Scientist: What is the target, and where is the site?

Colleague: It is Nus factor SuhB from Escherichia coli. The site is a surface formed by helices, a strand and neighboring loops.

Scientist: The target sequence is: MHPMLNIAVRAARKAGNLIAKNYETPDAVEASQKGSNDFVTNVDKAAEAVIIDTIRKSYPQHTIITEESGELEGTDQDVQWVIDPLDGTTNFIKRLPHFAVSIAVRIKGRTEVAVVYDPMRNELFTATRGQGAQLNGYRLRGSTARDLDGTILATGFPFKAKQYATTYINIVGKLFNECADFRRTGSAALDLAYVAAGRVDGFFEIGLRPWDFAAGELLVREAGGIVSDFTGGHNYMLTGNIVAGNPRVVKAMLANMRDELSDALKR

The starting design, an 84-residue minibinder, is: RRRFFDDDDDLDDLFRRGFRGSPAERRQYLQFLRQAIKNSKKGFSEAAMRALIKFMSFADEDEVEELVGYMRPADRRLYYRLMR

Backbone model:
């Protein structure tokens, strides 16, 4: 096991245990709004602190990038831990048990280690670059779909990029002509982990932040899938515009999206 | 073992009737849909309108009436044809 994967798994399990404990005690959970449809709780912050502490005991020199604290610069400019301590905070607040801890380690701009941990289902998704993706130790392979017929696609409303609201509806409309249905689960990290596991056949979303997808993108690639921006390129780390799935599903999704994209979404 | 939730009805509830608990969240969903409708320059295809109708499924009658009121005349005619 990669040494940093071991630390990432330990951190995710500690944070997940804290999250699960607090899930059963909602009266103690304090929520505040950071922006439109963007919430944080004391549990998010506590889980983040547990993850940072766990990383820093082994790697005090590494940079940590988190949803709640932003960039915590280390002395080693090459190694970045990208974390979302609780992806799916709205689900957590509503007592819908679908949320996860997401941890990625990026080395010189390349994701090398990924963990997505669902504490409610006790499902641990892991990957190390070149070693494949696993769920609870079992090797993952994504969907074998050859086109969109019969597929289930995951997505979410781009609440943080509402200028694309009309475009989003038009894209979904085009994809509905072809696929069987779609899912909006409230956790991009789990959506991508589910692409890697073949539980959904593809994924797209507009304007995600790095901590939403950094782990999930390695899971998808290590399960035999691909991740691209909306042009089929590699700019998704900068834009947060993501399509994921097996190569045939992604090609079909991009073809259906192409004529609906604004110039801003083609970058 | 289930993939996301207990069954597909749970996902449909989140998608159609999934009021997320707070009035603020409900308002944000309505604001998103309102913005998508108001900003449409060339109108919605039949497929896009069917998707929009599905996204509006959580809304009550007054909220639907407001959203439909923002539609372009051609989109409103399409909406009523599909709801017939």
């Amino acid at each position: 096991m990669h040494p940093m994967l071991n630390i990432a798994v330990r951190a995710a399990r500690k944070a997940g245990n804290l999250i699960a404990k607090n899930y059963e005690t909602p009266d103690a959970v304090e929520a505040s709004q950071k922006g439109s449809n963007d919430f944080v709780t004391n549990v998010d912050k506590a889980a983040e602190a547990v993850i940072i502490d766990t990383i820093r005991k082994s790697y005090p020199q590494h940079t940590i990038i988190t949803e709640e604290s932003g960039e915590l610069e280390g002395t080693d400019q090459d190694v970045q831990w990208v974390i979302d301590p609780l992806d799916g905070t709205t689900n957590f607040i509503k007592r819908l048990p679908h949320f996860a801890v997401s941890i990625a380690v990026r080395i010189k701009g390349r994701t090398e280690v990924a963990v997505v941990y669902d504490p409610m289902r006790n499902e641990l998704f892991t990957a190390t670059r070149g070693q494949g993706a696993q769920l609870n130790g079992y090797r993952l392979r994504g969907s074998t779909a050859r086109d969109l017929d019969g597929t289930i696609l995951a997505t979410g409303f781009p609440f943080k990029a509402k200028q694309y609201a009309t475009t989003y509806i038009n894209i979904v409309g085009k994809l509905f002509n072809e696929c069987a249905d779609f899912r909006r689960t409230g956790s991009a990290a789990l959506d991508l982990a589910y692409v890697a596991a073949g539980r959904v056949d593809g994924f797209f979303e507009i304007g995600l932040r790095p901590w939403d997808f950094a782990a999930g993108e390695l899971l998808v690639r290590e399960a035999g899938g691909i991740v691209s921006d909306f042009t089929g390129g590699h700019n998704y780390m900068l834009t947060g515009n993501i399509v994921a799935g097996n190569p045939r599903v992604v090609k079909a999704m991009l073809a259906n999206m192409r004529d609906e994209l604004s110039d801003a979404l083609k970058r | 073992r289930r993939r996301f939730f207990d069954d597909d009805d749970d996902l449909d509830d989140l998608f159609r009737r999934g009021f997320r608990g707070s009035p603020a969240e409900r308002r944000q969903y309505l604001q998103f849909l309102r913005q998508a409708i108001k900003n449409s320059k060339k109108g919605f295809s039949e497929a896009a309108m069917r998707a929009l109708i599905k996204f509006m499924s959580f809304a009550d009658e007054d909220e639907v009436e407001e959203l439909v009121g923002y539609m372009r005349p051609a989109d409103r005619r399409l909406y009523y044809r599909l709801m017939r």

Colleague: All structures and binding effects here are computed, and confirming them would take experiments.

Scientist: What does the binder swap F55V do in the first round?

Colleague: It is expected to give a weaker binder, so the starting design stays. Valine replaces an aromatic ring in helix 3 and favors helices less, but neither version has a reliable placement on the target to explain the loss.

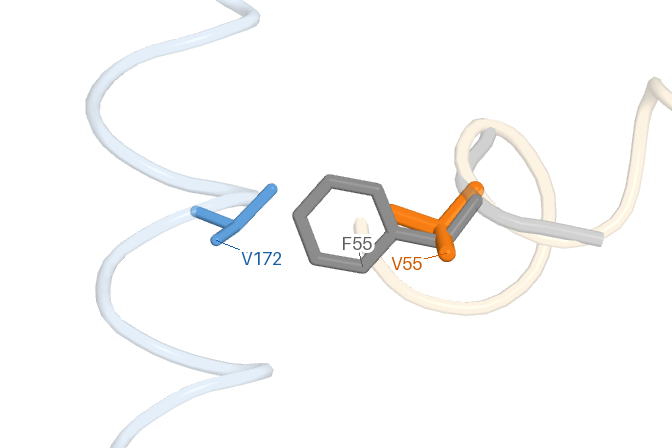
F55V near target Val172, with the old binder laid onto the new pose, the old side chain gray, the new one orange and the target residue blue. Dashes in these pictures mark polar contacts in a single prediction; the text follows the consensus of the predictions, so the two can differ.

Scientist: And the same exchange in helix 2, F32V?

Colleague: That is also predicted to be a weaker binder, and Phe32 stays. The smaller side chain offers less nonpolar surface, though the docking is too uncertain to identify a lost contact.

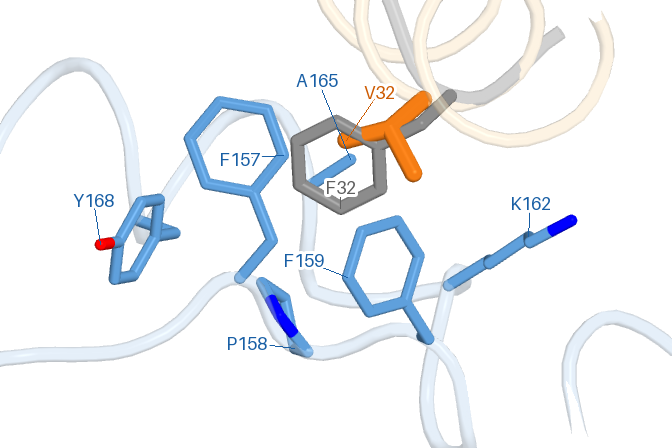
F32V with target Phe157, Pro158, Phe159, Lys162, Ala165 and Tyr168.

Scientist: What about A48E?

Colleague: Again a weaker binder is expected, and the swap is dropped. It adds length and negative charge to helix 3, but there are no dependable contacts to say which matters.

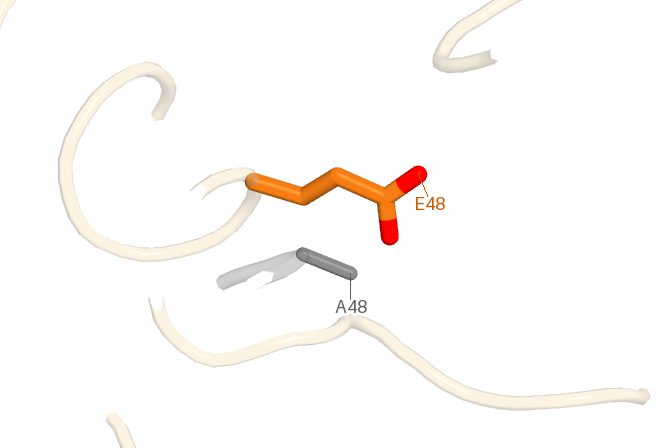
A48E, with the old binder laid onto the new pose and no target residue close enough to draw.

Scientist: How does F55Y fare?

Colleague: The prediction is a weaker binder, so Phe55 remains. Tyrosine keeps the ring and adds a hydroxyl. Taken with valine, this suggests that the position prefers a large, wholly nonpolar side chain, although the pose remains unsettled.

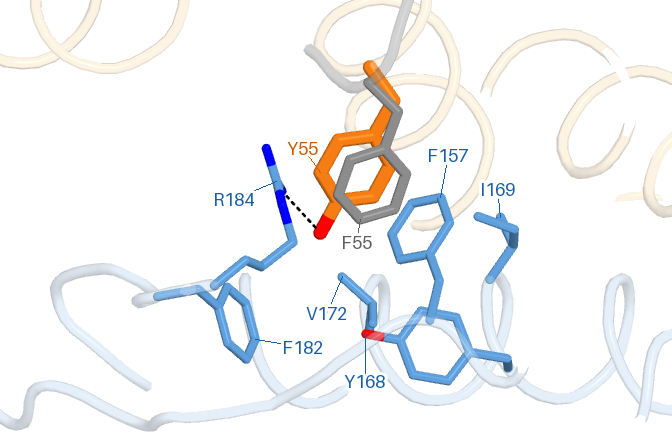
F55Y with target Phe157, Tyr168, Ile169, Val172, Phe182 and Arg184.

Scientist: What comes of R20E?

Colleague: It is expected to bind about as well as the starting design and is not kept. Reversing this charge in helix 1 leaves the binder's placement unresolved.

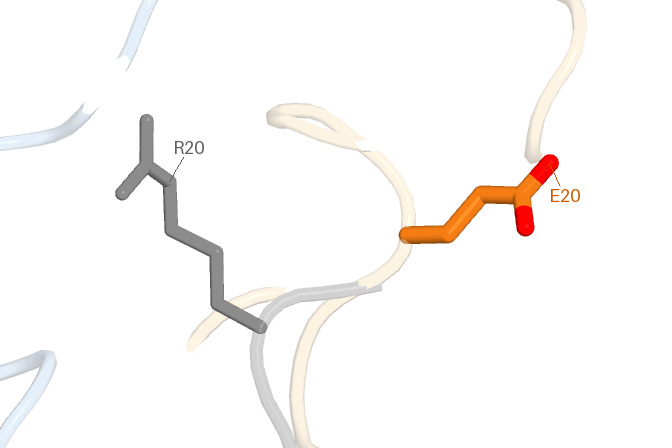
R20E, with the old binder laid onto the new pose and no target residue within drawing range.

Scientist: And A36L/K54P together?

Colleague: The pair is expected to make a weaker binder, and both are discarded. Leucine adds bulk to helix 2, while proline removes a backbone hydrogen-bond donor in helix 3. Proline may disrupt that helix, but the swaps are not separated and there is no trustworthy pose to consult.

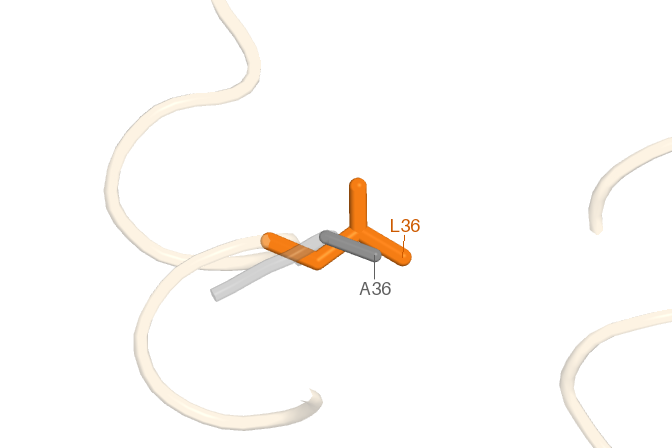
A36L, with the old binder laid onto the new pose and no target residue near enough to show.

Scientist: What does F5Y do?

Colleague: Predicted binding is about the same, so the starting sequence is still the best design so far. The hydroxyl goes onto a loop near the binder's amino terminus, and neither version docks convincingly.

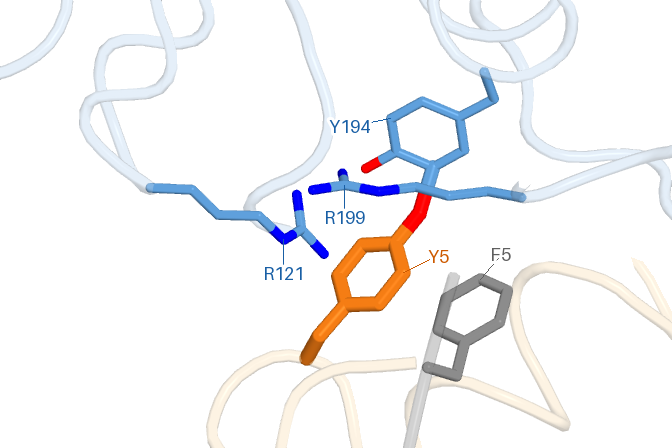
F5Y with target Arg121, Tyr194 and Arg199, the old binder laid onto the new pose.

Scientist: How about Y29M?

Colleague: This is expected to be a stronger binder and becomes the best design so far. Where the pose was uncertain, Met29 in helix 2 now rests against target Phe157 and Phe159. A flexible, nonpolar side chain plausibly fits those rings better than a rigid tyrosine with its hydroxyl.

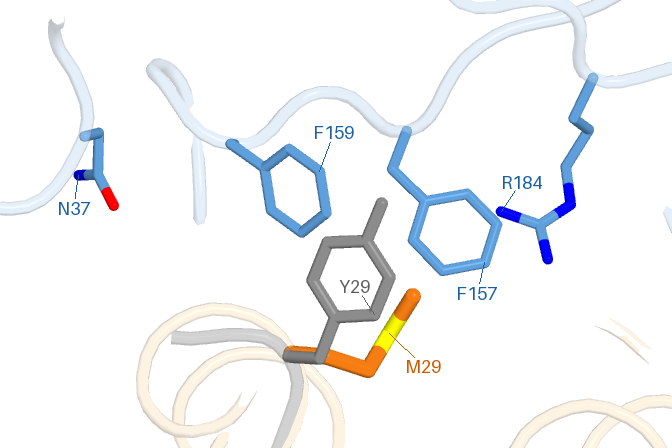
Y29M with target Asn37, Phe157, Phe159 and Arg184.

Scientist: With Met29 in place, what does Q31D/A48S do?

Colleague: A stronger binder is predicted, and both swaps carry forward. In helix 2, Gln31 hydrogen-bonds to target Lys162, whereas the negatively charged Asp31 lies against it and forms a salt bridge. In helix 3, Ala48 only grazes target Ile169, Asn170 and Gly173, whereas Ser48 sits against Asn170 and hydrogen-bonds to it.

The binder also shifts, losing salt bridges from its Asp12 to target Arg183 and from its Lys54 to target Asp181. The new polar pairings may outweigh those losses, but neither swap can be credited alone.

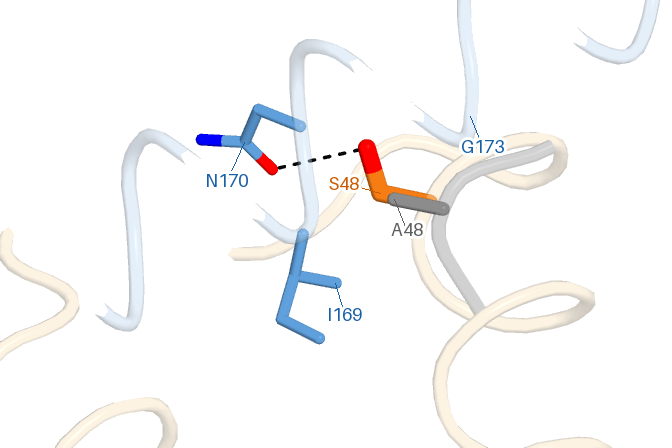
A48S with target Ile169, Asn170 and Gly173.

Scientist: What happens with A51V?

Colleague: It yields what is expected to be a stronger binder, now the best design so far. Ala51 in helix 3 scarcely reaches target Ile169, Val172 and Gly173, while valine settles against Ile169 and Val172. Its extra methyl groups probably fill space along this nonpolar face of the target helix.

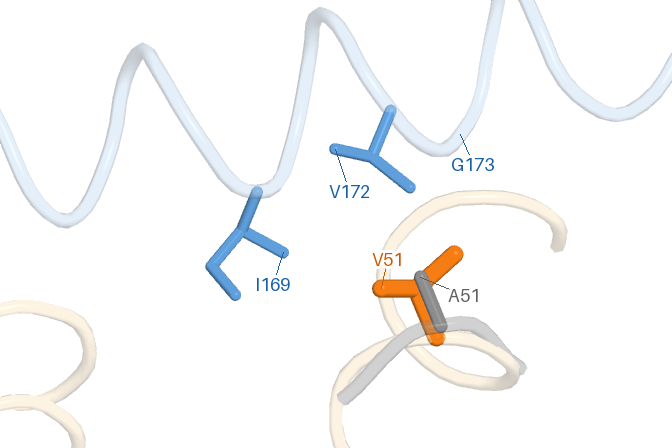
A51V with target Ile169, Val172 and Gly173.

Scientist: And A47Q, a turn away on the same binder helix?

Colleague: Expected binding hardly moves, so Ala47 stays. Alanine already meets target Gly173, and glutamine extends to Asn177 as well. Elsewhere, binder Phe15 gains contact with target Phe157 and binder Glu25 forms a salt bridge with target Lys94, while binder Asp10 leaves target Asp181. The added contacts bring no evident net benefit.

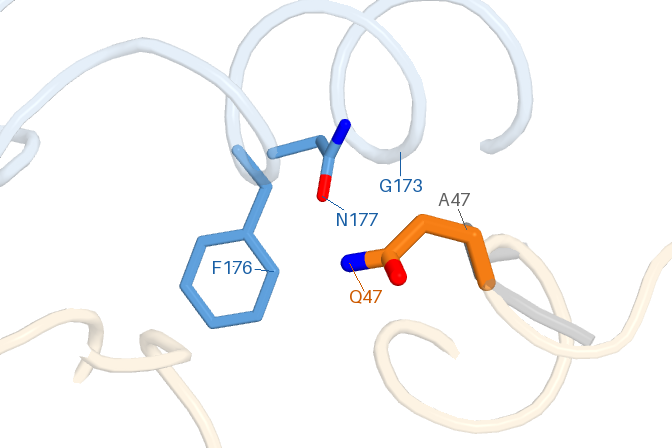
A47Q with target Gly173, Phe176 and Asn177.

Scientist: What does the round with S40A show?

Colleague: A comparable binder is expected, and Ser40 is retained. Either residue in this binder loop only brushes target Thr166, which suggests the hydroxyl contributes little. Binder Phe15 again picks up target Phe157 without a clear gain.

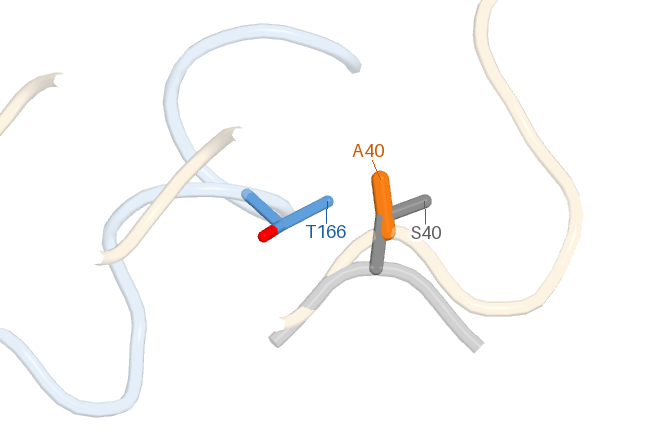
S40A with target Thr166.

Scientist: How does Q28N turn out?

Colleague: It is predicted to be neither a stronger nor a weaker binder, so Gln28 stays. From helix 2, glutamine hydrogen-bonds to the backbone of target Asn37 and lies against Asn37 and Phe159. The shorter asparagine keeps those neighbors, adds target Ser36, and hydrogen-bonds instead to Ser36 and Lys162. Binder Phe32 also meets that lysine. One polar arrangement seems to substitute for the other.

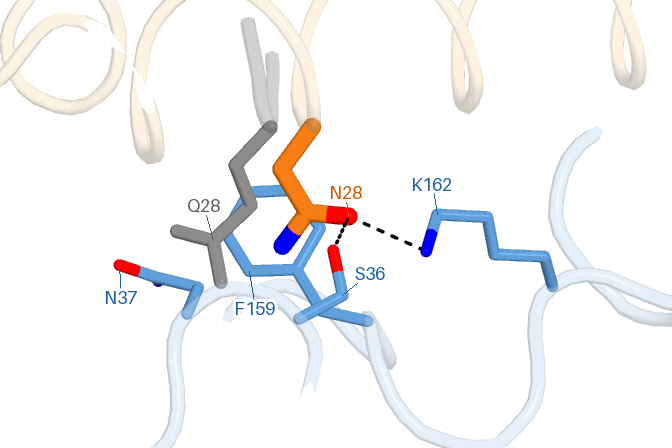
Q28N with target Ser36, Asn37, Phe159 and Lys162.

Scientist: What about R1Q/S48K?

Colleague: That is expected to be a far weaker binder, and neither swap is kept. Beforehand, Arg1 at the binder's tip just skims target Asn177, and Ser48 hydrogen-bonds to target Asn170. Afterward, the binder has no reliable placement at all. A long, charged lysine may not fit where serine does, which would agree with A48E, but a contribution from R1Q cannot be excluded.

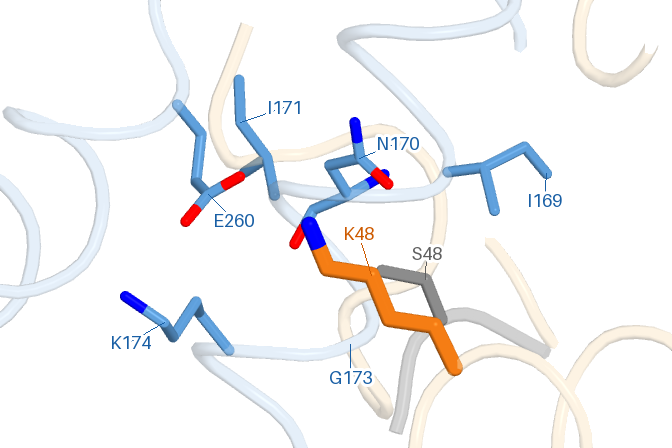
S48K laid onto the earlier design's pose, with target Ile169, Asn170, Ile171, Gly173, Lys174 and Glu260.

Scientist: What is the result of L11F?

Colleague: Binding is expected to stay roughly level, and Leu11 remains. In this binder loop, leucine leans on target Phe176, while phenylalanine meets target Phe182 instead. Binder Phe15 gains target Phe157, and binder Asp10 loses target Asp181. It looks like an even trade of nonpolar contacts.

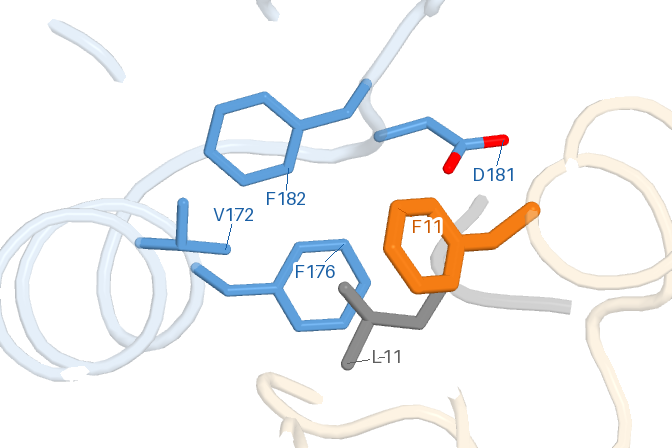
L11F with target Val172, Phe176, Asp181 and Phe182.

Scientist: And L14F?

Colleague: The variant is expected to be a stronger binder, and the swap is kept. Leu14, also in a loop, lies against target Arg183 and Arg184. Phenylalanine keeps Arg184 and reaches target Thr155, Phe157, Val172 and Phe182, so its broad ring appears to fill a largely nonpolar hollow.

The pose shifts too. Binder Phe15 meets target Phe176, and binder Arg17 hydrogen-bonds to target Asn91, though it approaches the like charge of target Arg184. Binder Asp10 leaves target Asp181, possibly easing repulsion, and binder Phe44 loses target Ile169. The gain may reflect this rearrangement as well as the ring itself.

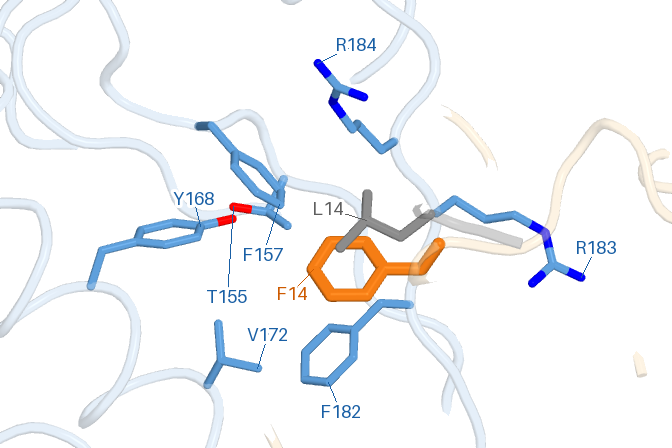
L14F with target Thr155, Phe157, Tyr168, Val172, Phe182, Arg183 and Arg184.

Scientist: Which design is best overall?

Colleague: The one carrying L14F/Y29M/Q31D/A48S/A51V. It is expected to be a far stronger binder than the start, and its interface is modelled with confidence. Its sequence is: RRRFFDDDDDLDDFFRRGFRGSPAERRQMLDFLRQAIKNSKKGFSEASMRVLIKFMSFADEDEVEELVGYMRPADRRLYYRLMR

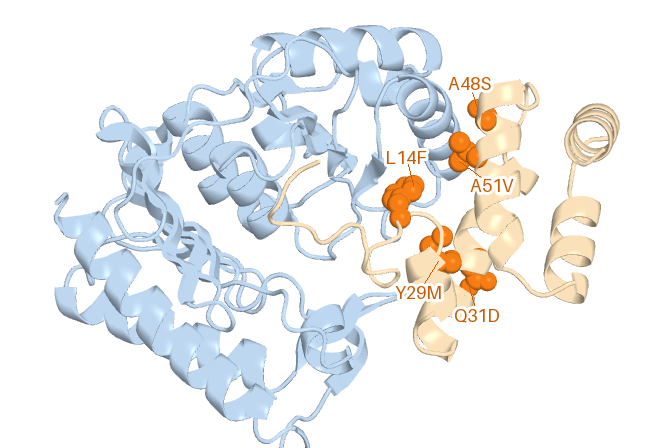
The whole final complex, with the target pale blue, the binder pale orange and the side chains that differ from the start as orange spheres.

Scientist: So what does this target want from a binder?

Colleague: The predictions favor a nonpolar core over target Phe157, Phe159, Ile169 and Val172. On the binder, that means an aromatic ring at 14, a flexible methionine at 29 and a compact, branched valine at 51. Binder Phe32 and Phe55 belong there too: both touch target Phe157 in the final model, with Phe32 also reaching Phe159 and Tyr168, and Phe55 reaching Ile169.

Around the core, they favor matched polar partners. Binder Asp31 and Ser48 help as a pair, although only the serine's hydrogen bond to target Asn170 persists in the final model. Either amide serves at binder position 28, beside target Asn37, while binder Arg17 pairs with target Asn91 and binder Glu25 with target Lys94.

Extra reach at binder position 47 or a ring at 11 brings no predicted benefit. The predictions argue against valine at 32 or 55, tyrosine at 55 and probably long, charged residues at 48. Proline within helix 3 is also suspect, though that evidence comes only from a paired swap.